Biochemist: The target is NsrR, a bacterial helix-turn-helix transcriptional regulator, and we start from a 74-residue minibinder.

Target sequence: MNLTRFTDYSLRVLLYVATQSDNRLANIQEIATVYGISNHHLVKIVHKLGNLGLLETVRGRHGGIRLAIRPEDINVGWVVRQTEENWNIVECFDEENGFCILNPACRLKNILAKALQAYLAELDHYTLADLIINRETLQELLSSGIKES

Starting binder: NPPIPLDALRRFLREEGYAGMADAFADIYQQVQENGEPEVFSDEDEDEEDDAEFLAWFRRMTAEGLRVYEREQQ

Modelled complex:
């Protein structure tokens, strides 16, 4: 089971912005350089995260991107649910296109649904704040990525 | 007719509250002018529904940027 590229990159953007010094605004070019992610993907991601109320932009020539809410208020499980379109890890989860002759009584489907719920429930225990406890180390790594470009 | 000058588009985006993406957006806009939307936004790994909302927003921003630029020329 793989998270989508969109979710992976969304979490990376949130991490980058959350690890910046207080009062420092981020921009897409920095994030693109650090992670090797295209401007096309990042513009889409920042647009979505803004619509979700997770990022805000500051106007003007010295403007940029910052978190719209505190890191401790950003639940990881919630973010993943917002950035994933579906959880069709097997064909029979897809109500429109999935099919299995056993479906009404399928114990395998039920076991897999419980495993997925457990995966999401584990993510619900963490916030963005939990991911940046080592902020200073993260800042050093992210800063050296910018300088190498 | 003519496309928005990139510096004018960047200025519009900074004033609209998109300063953190103004340069990246303008770069995409230039690529769209050169290669067309299907080639720039084609990504088989992504959901087409999410792309549709993004494309609507992208088109709306460029249309508004053009209107502002044209007003400035009068």
């Amino acid at each position: 089971m793989n998270l989508t590229r969109f979710t992976d990159y969304s979490l990376r953007v949130l991490l980058y912005v959350a690890t910046q010094s207080d009062n420092r605004l981020a921009n897409i070019q920095e994030i693109a350089t650090v992670y090797g992610i295209s401007n096309h993907h990042l513009v889409k991601i920042v647009h979505k995260l803004g619509n979700l109320g997770l990022l805000e932009t500051v106007r003007g020539r010295h403007g940029g991107i910052r978190l719209a809410i505190r890191p401790e208020d950003i639940n990881v499980g919630w973010v993943v649910r917002q950035t994933e379109e579906n959880w069709n890890i097997v064909e029979c989860f897809d109500e429109e296109n999935g099919f299995c002759i056993l479906n009404p009584a399928c114990r395998l489907k039920n076991i897999l649904a419980k495993a997925l719920q457990a995966y999401l429930a584990e993510l619900d225990h963490y916030t963005l704040a939990d991911l940046i406890i080592n902020r200073e180390t993260l800042q050093e790594l992210l800063s050296s990525g910018i300088k190498e470009s | 007719n003519p496309p928005i000058p990139l510096d004018a588009l960047r200025r519009f985006l900074r004033e609209e509250g998109y300063a953190g993406m103004a340069d990246a957006f303008a770069d995409i806009y230039q690529q769209v002018q050169e290669n067309g939307e299907p080639e720039v936004f084609s990504d088989e790994d992504e959901d087409e529904e999410d792309d549709a909302e993004f494309l609507a927003w992208f088109r709306r921003m460029t249309a508004e940027g053009l209107r502002v630029y044209e007003r400035e020329q009068q």

Where does it sit?

Structural biologist: On the target's helical stretch from N39 to H47, with nearby I28 and the strand and loop from T57 to G63. All structures and binding effects here come from computation, not measurement.

Biochemist: Binder I28 rests against the target's H40 and V43. Which binds more strongly, the I28T mutant or the start?

Structural biologist: The mutant is predicted to be stronger and becomes the working design. Threonine keeps the H40 contact and hydrogen-bonds to that residue's backbone, while binder V40 also settles against H40. A smaller side chain may fit better here.

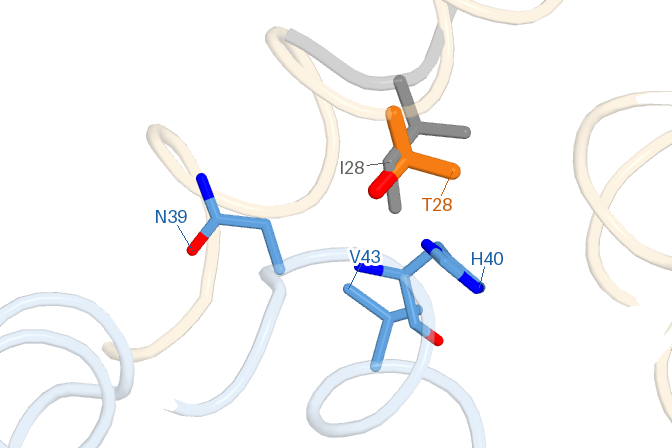
Binder swap I28T near target N39, H40 and V43, with the old side chain gray, the new one orange and target residues blue. The close-ups each come from a single predicted structure, whose polar contacts are dashed; the discussion ignores those that don't recur across predictions.

Biochemist: The binder's loop residue A19 touches target G63. Does A19L improve binding?

Structural biologist: No, predicted binding is worse. Leucine still meets G63, but binder E46 loses its contacts with target F6 and K44. The extra bulk may shift the binder.

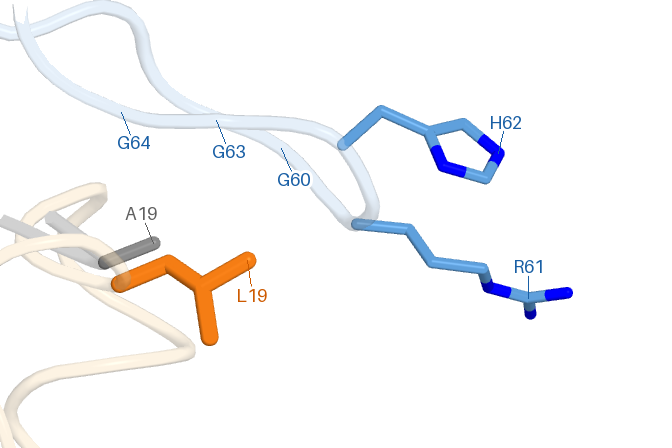
A19L beside the target loop from G60 to G64.

Biochemist: Binder E44, in another loop, has no lasting contact with the target. What's the net effect of E44Y?

Structural biologist: Essentially none in the model. Tyrosine lies against target H41, apparently adding too little, so the working design keeps glutamate.

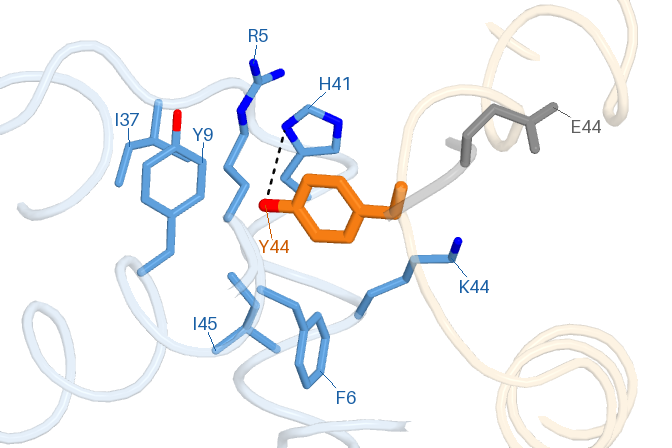
E44Y near target H41 and K44, with the old binder laid onto the new pose.

Biochemist: Binder D27 hydrogen-bonds to target N39, and binder F41 leans on target H40 and K44. How does D27Y with F41W look?

Structural biologist: Poor: predicted binding deteriorates sharply, and the model finds no reliable placement. Losing the carboxylate or crowding H40 with a larger ring could each be responsible.

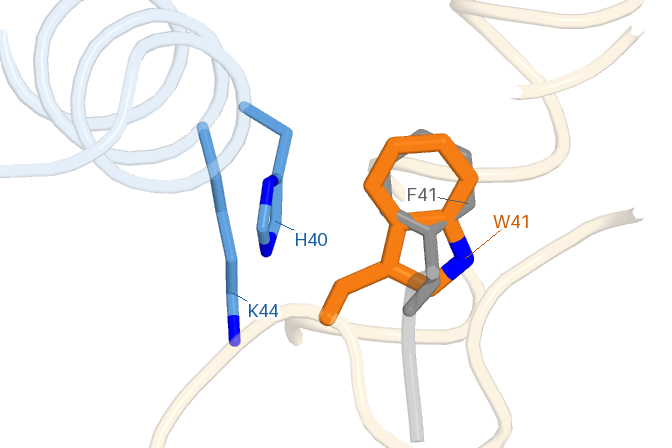
The F41W swap beside target H40 and K44.

Biochemist: Binder F54 covers the target's V43, K44 and H47, and binder W57 adjoins V43 and H47. Would F54Q with W57N tighten the binder's hold or weaken it?

Structural biologist: They are predicted to weaken it greatly, leaving the docking uncertain. Polar amides probably cannot replace the broad greasy cover those rings give the target helix.

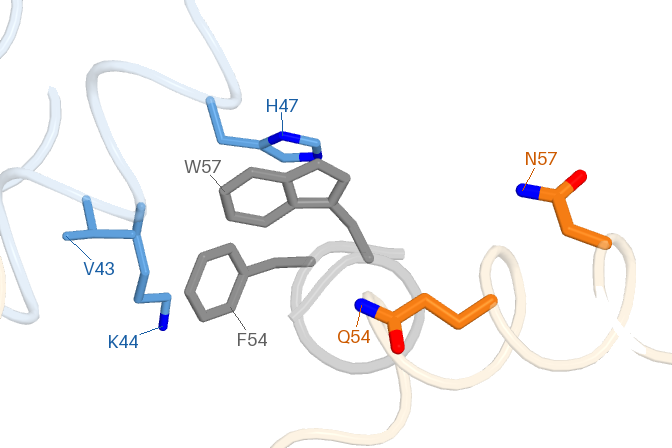
F54Q and W57N near target V43, K44 and H47, with the mutant laid onto the earlier design's pose.

Biochemist: Take F54L alone, at that same contact with V43, K44 and H47. How does it rank against the working design?

Structural biologist: The working design is predicted to bind far more strongly, and the mutant has no dependable pose. Leucine is hydrophobic too, so phenylalanine's size and flat shape seem to matter.

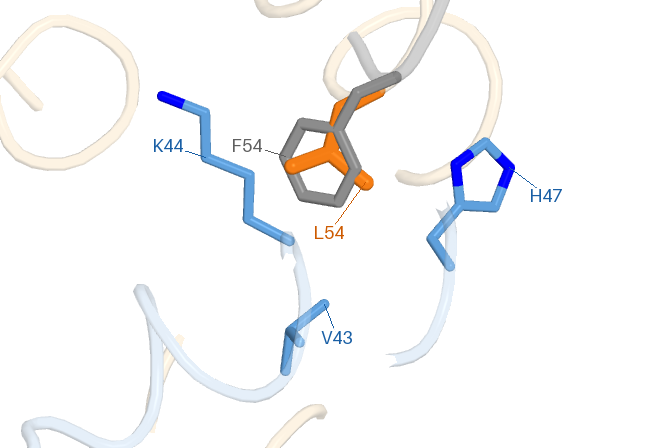
F54L facing target V43, K44 and H47.

Biochemist: Binder T28 hydrogen-bonds to the target's H40 backbone, while binder P38 has no regular partner. Does T28V with P38A help?

Structural biologist: No, computed binding stays about the same, and we keep neither. Valine touches target N39 and H40, and A38 stays clear. The hydrogen bonds from binder positions 28 and 40 both vanish, suggesting that compact shape at 28 matters more than the hydroxyl.

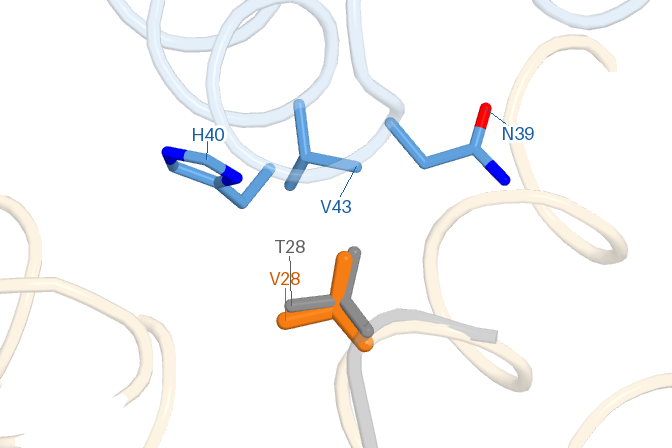
T28V among target N39, H40 and V43.

Biochemist: Binder A24 nestles against the target's I28 and N39. What's the net effect of A24K?

Structural biologist: A large predicted loss, with no convincing complex. A long, charged side chain probably cannot fit where a methyl group sits.

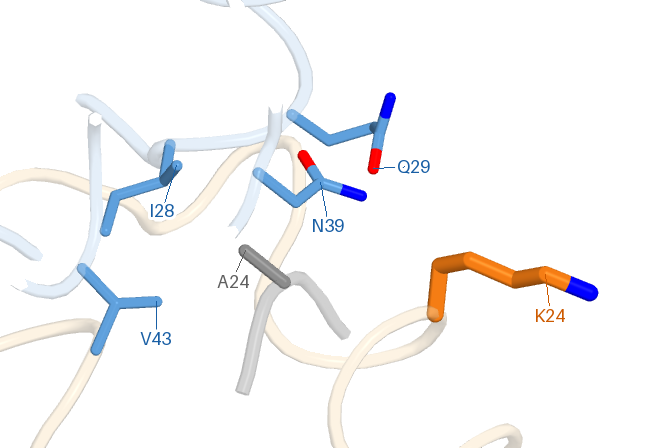
A24K near target I28, Q29, N39 and V43, with the mutant laid onto the earlier design's pose.

Biochemist: Besides that A24 contact, binder V40 touches target H40 and hydrogen-bonds to it through the backbone. How does A24G with V40N look?

Structural biologist: Binding is expected to fall steeply, and the pose is unresolved. Glycine could loosen the binder's helix, or asparagine could spoil the packing on H40; this pair cannot separate them.

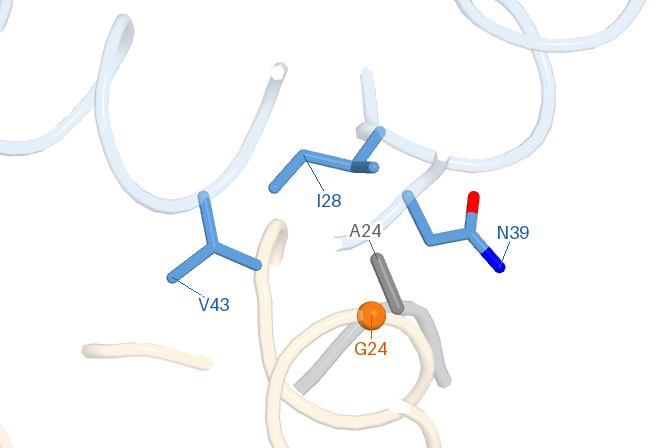
The A24G swap beside target I28, N39 and V43.

Biochemist: Suppose A24G comes with T28V, changing the contacts with target I28, N39 and H40. Is that a step up or down?

Structural biologist: Neither, in the prediction, so the working design stands. Glycine only grazes target I28, N39 and V43, while valine meets N39 and H40. Since glycine is tolerated here, V40N becomes the likelier cause of the previous loss, though it is never tested alone.

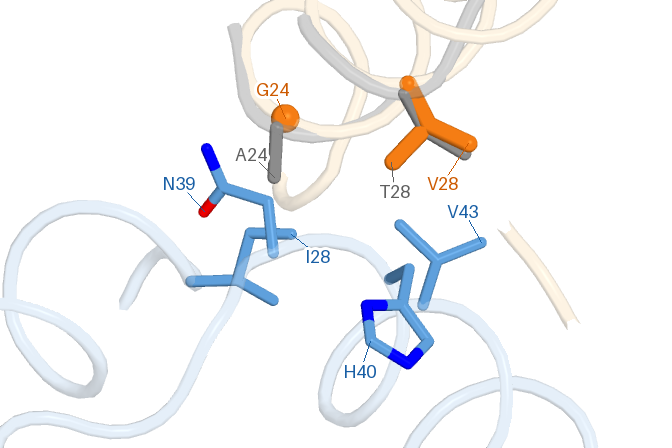
A24G and T28V with target I28, N39, H40 and V43.

Biochemist: Binder A19 contacts target G63, and binder M21 lies on target I28 and V46. Which is stronger, the working design or A19G with M21I?

Structural biologist: The mutant appears stronger in the model, and both swaps carry forward. Isoleucine keeps methionine's partners, glycine skims target T57, V58, G60 and G63, and binder R14 now rests on G60. Less bulk at 19 or a stiffer hydrophobe at 21 might seat the loop better, but neither earns the credit alone.

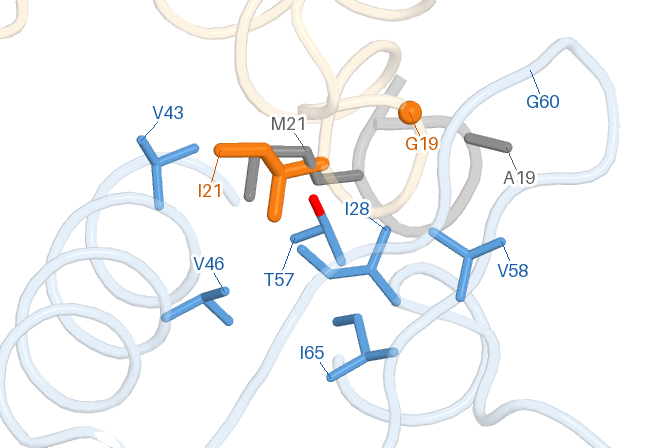
A19G and M21I near target I28, V46, T57, V58 and G60.

Biochemist: R14 of the binder also has a backbone-to-backbone hydrogen bond with target G60. Does R14E strengthen binding?

Structural biologist: No, the prediction is about level, so arginine stays. Glutamate touches target G60 and R61 without that bond. Reversing the charge beside R61 seems to bring no net benefit.

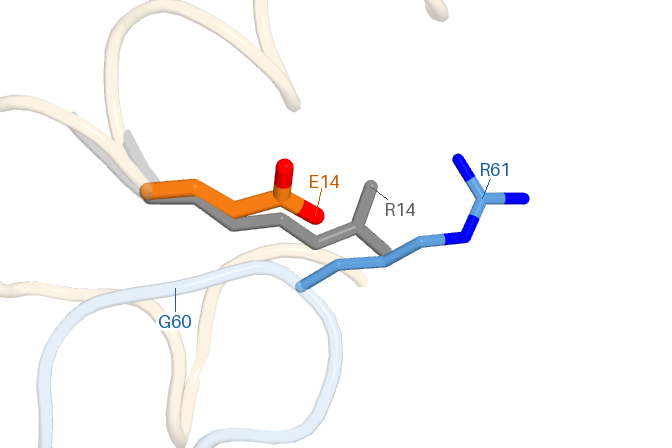
R14E next to target G60 and R61.

Biochemist: Binder Y18 just brushes target T57, and binder G20 lightly touches target I28, T57, V58 and G63 through I65. What do Y18R and G20L do overall?

Structural biologist: They give a large computed loss. Arginine finds no stable partner. Leucine presses into much of the surface around glycine, while binder R14, A24 and D43 lose contacts with target G60, I28 and H41, respectively. It may wedge the proteins apart, although Y18R could contribute.

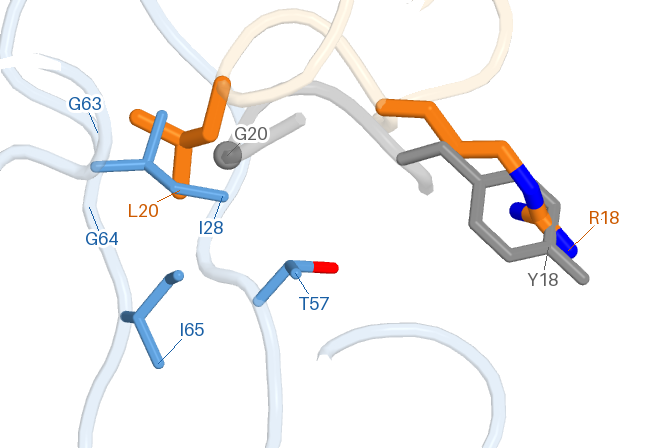
Y18R and G20L by target I28, T57, G63, G64 and I65.

Biochemist: Binder E44 still lacks a consistent partner. How does E44Y look now that the working design has G19 and I21?

Structural biologist: Promising: predicted binding improves, and we keep it. Tyrosine now hydrogen-bonds to target H40, including its backbone, and lies against H40, H41 and K44. The earlier swaps may have adjusted the pose so that both ring and hydroxyl find partners. A swap's value can depend on its background.

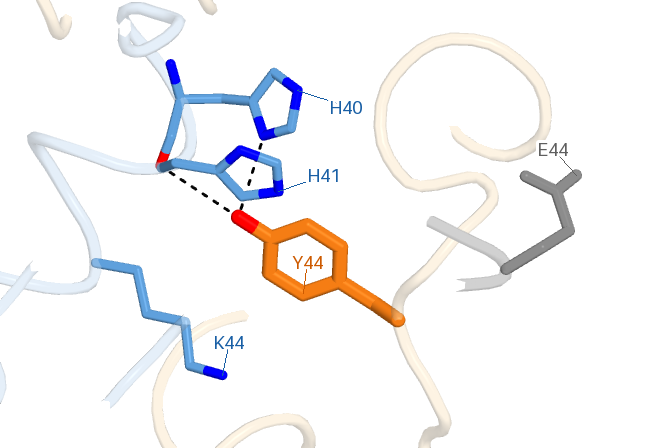
E44Y with target H40, H41 and K44, the old binder laid onto the new pose.

Biochemist: Binder A24 sits against target I28 and N39, and binder D50 forms a salt bridge with target K48. Would A24Y with D50Y help or hurt?

Structural biologist: It is predicted to hurt badly, with no trustworthy pose. Crowding at 24 would fit the lysine result, but the salt bridge is removed too, so the blame is unsettled.

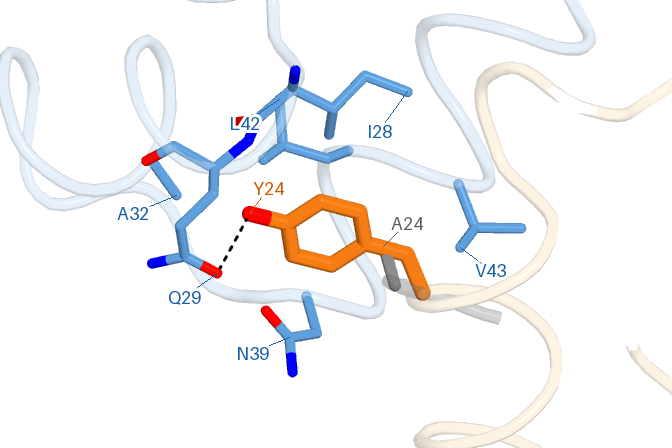
The A24Y swap near target I28, Q29, A32, N39, L42 and V43.

Biochemist: Binder G19 has only glancing contact with target T57, V58, G60 and G63. How does G19Q compare with the working design?

Structural biologist: The working design is far stronger in the prediction. Glutamine hydrogen-bonds to the backbone of target R61 and G63, so the new contacts don't explain the loss. Together with A19L, it suggests this loop needs a tiny residue, whether for room or flexibility.

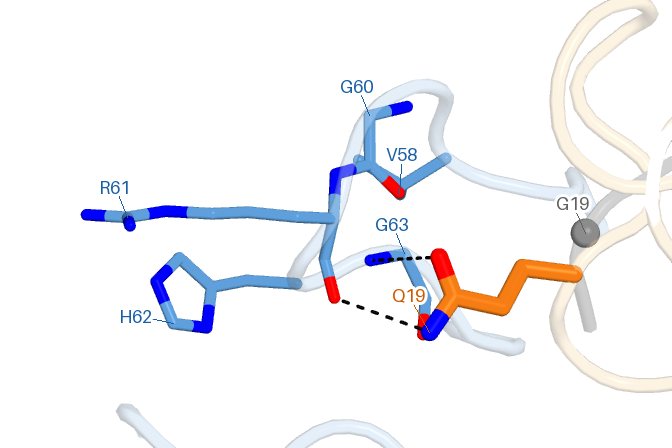
G19Q against target V58 and the loop from G60 to G63.

Biochemist: Which design comes out best overall?

Structural biologist: The one carrying A19G, M21I, I28T and E44Y. It has a confidently modelled interface and is predicted to bind far better than the start.

Final binder: NPPIPLDALRRFLREEGYGGIADAFADTYQQVQENGEPEVFSDYDEDEEDDAEFLAWFRRMTAEGLRVYEREQQ

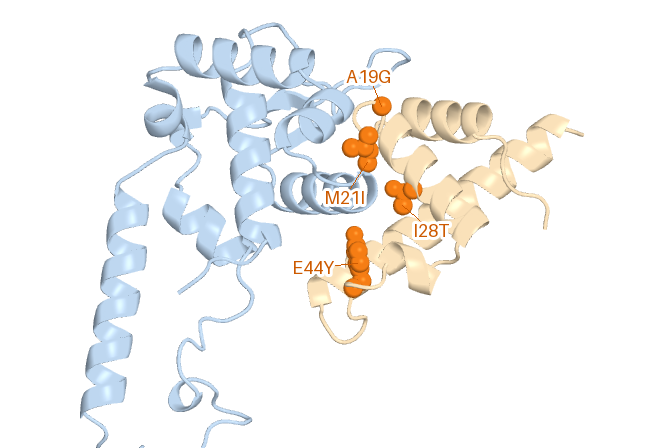
The whole final complex, with the target pale blue, the binder pale orange and side chains that differ from the start as orange spheres.

Biochemist: So what does this target want from a binder?

Structural biologist: The predictions favor aromatic cover for the target helix. Binder F54 lies over V43 and K44, where even leucine falls short, and W57 lies over V43 and H47. Around target H40, they favor a compact threonine or valine at binder 28, alongside V40, F41 and, given the reshaped loop at 19 to 21, Y44.

They also favor a hydrophobe such as isoleucine at binder 21, against target I28 and V46, and very small residues at 19, 24 and probably 20. Binder D27 and D50, paired with target N39 and K48, look worth keeping, though each is changed only alongside another swap. Avoid shrinking the aromatic pair or adding bulk at the tight positions, even when the larger side chain offers new hydrogen bonds.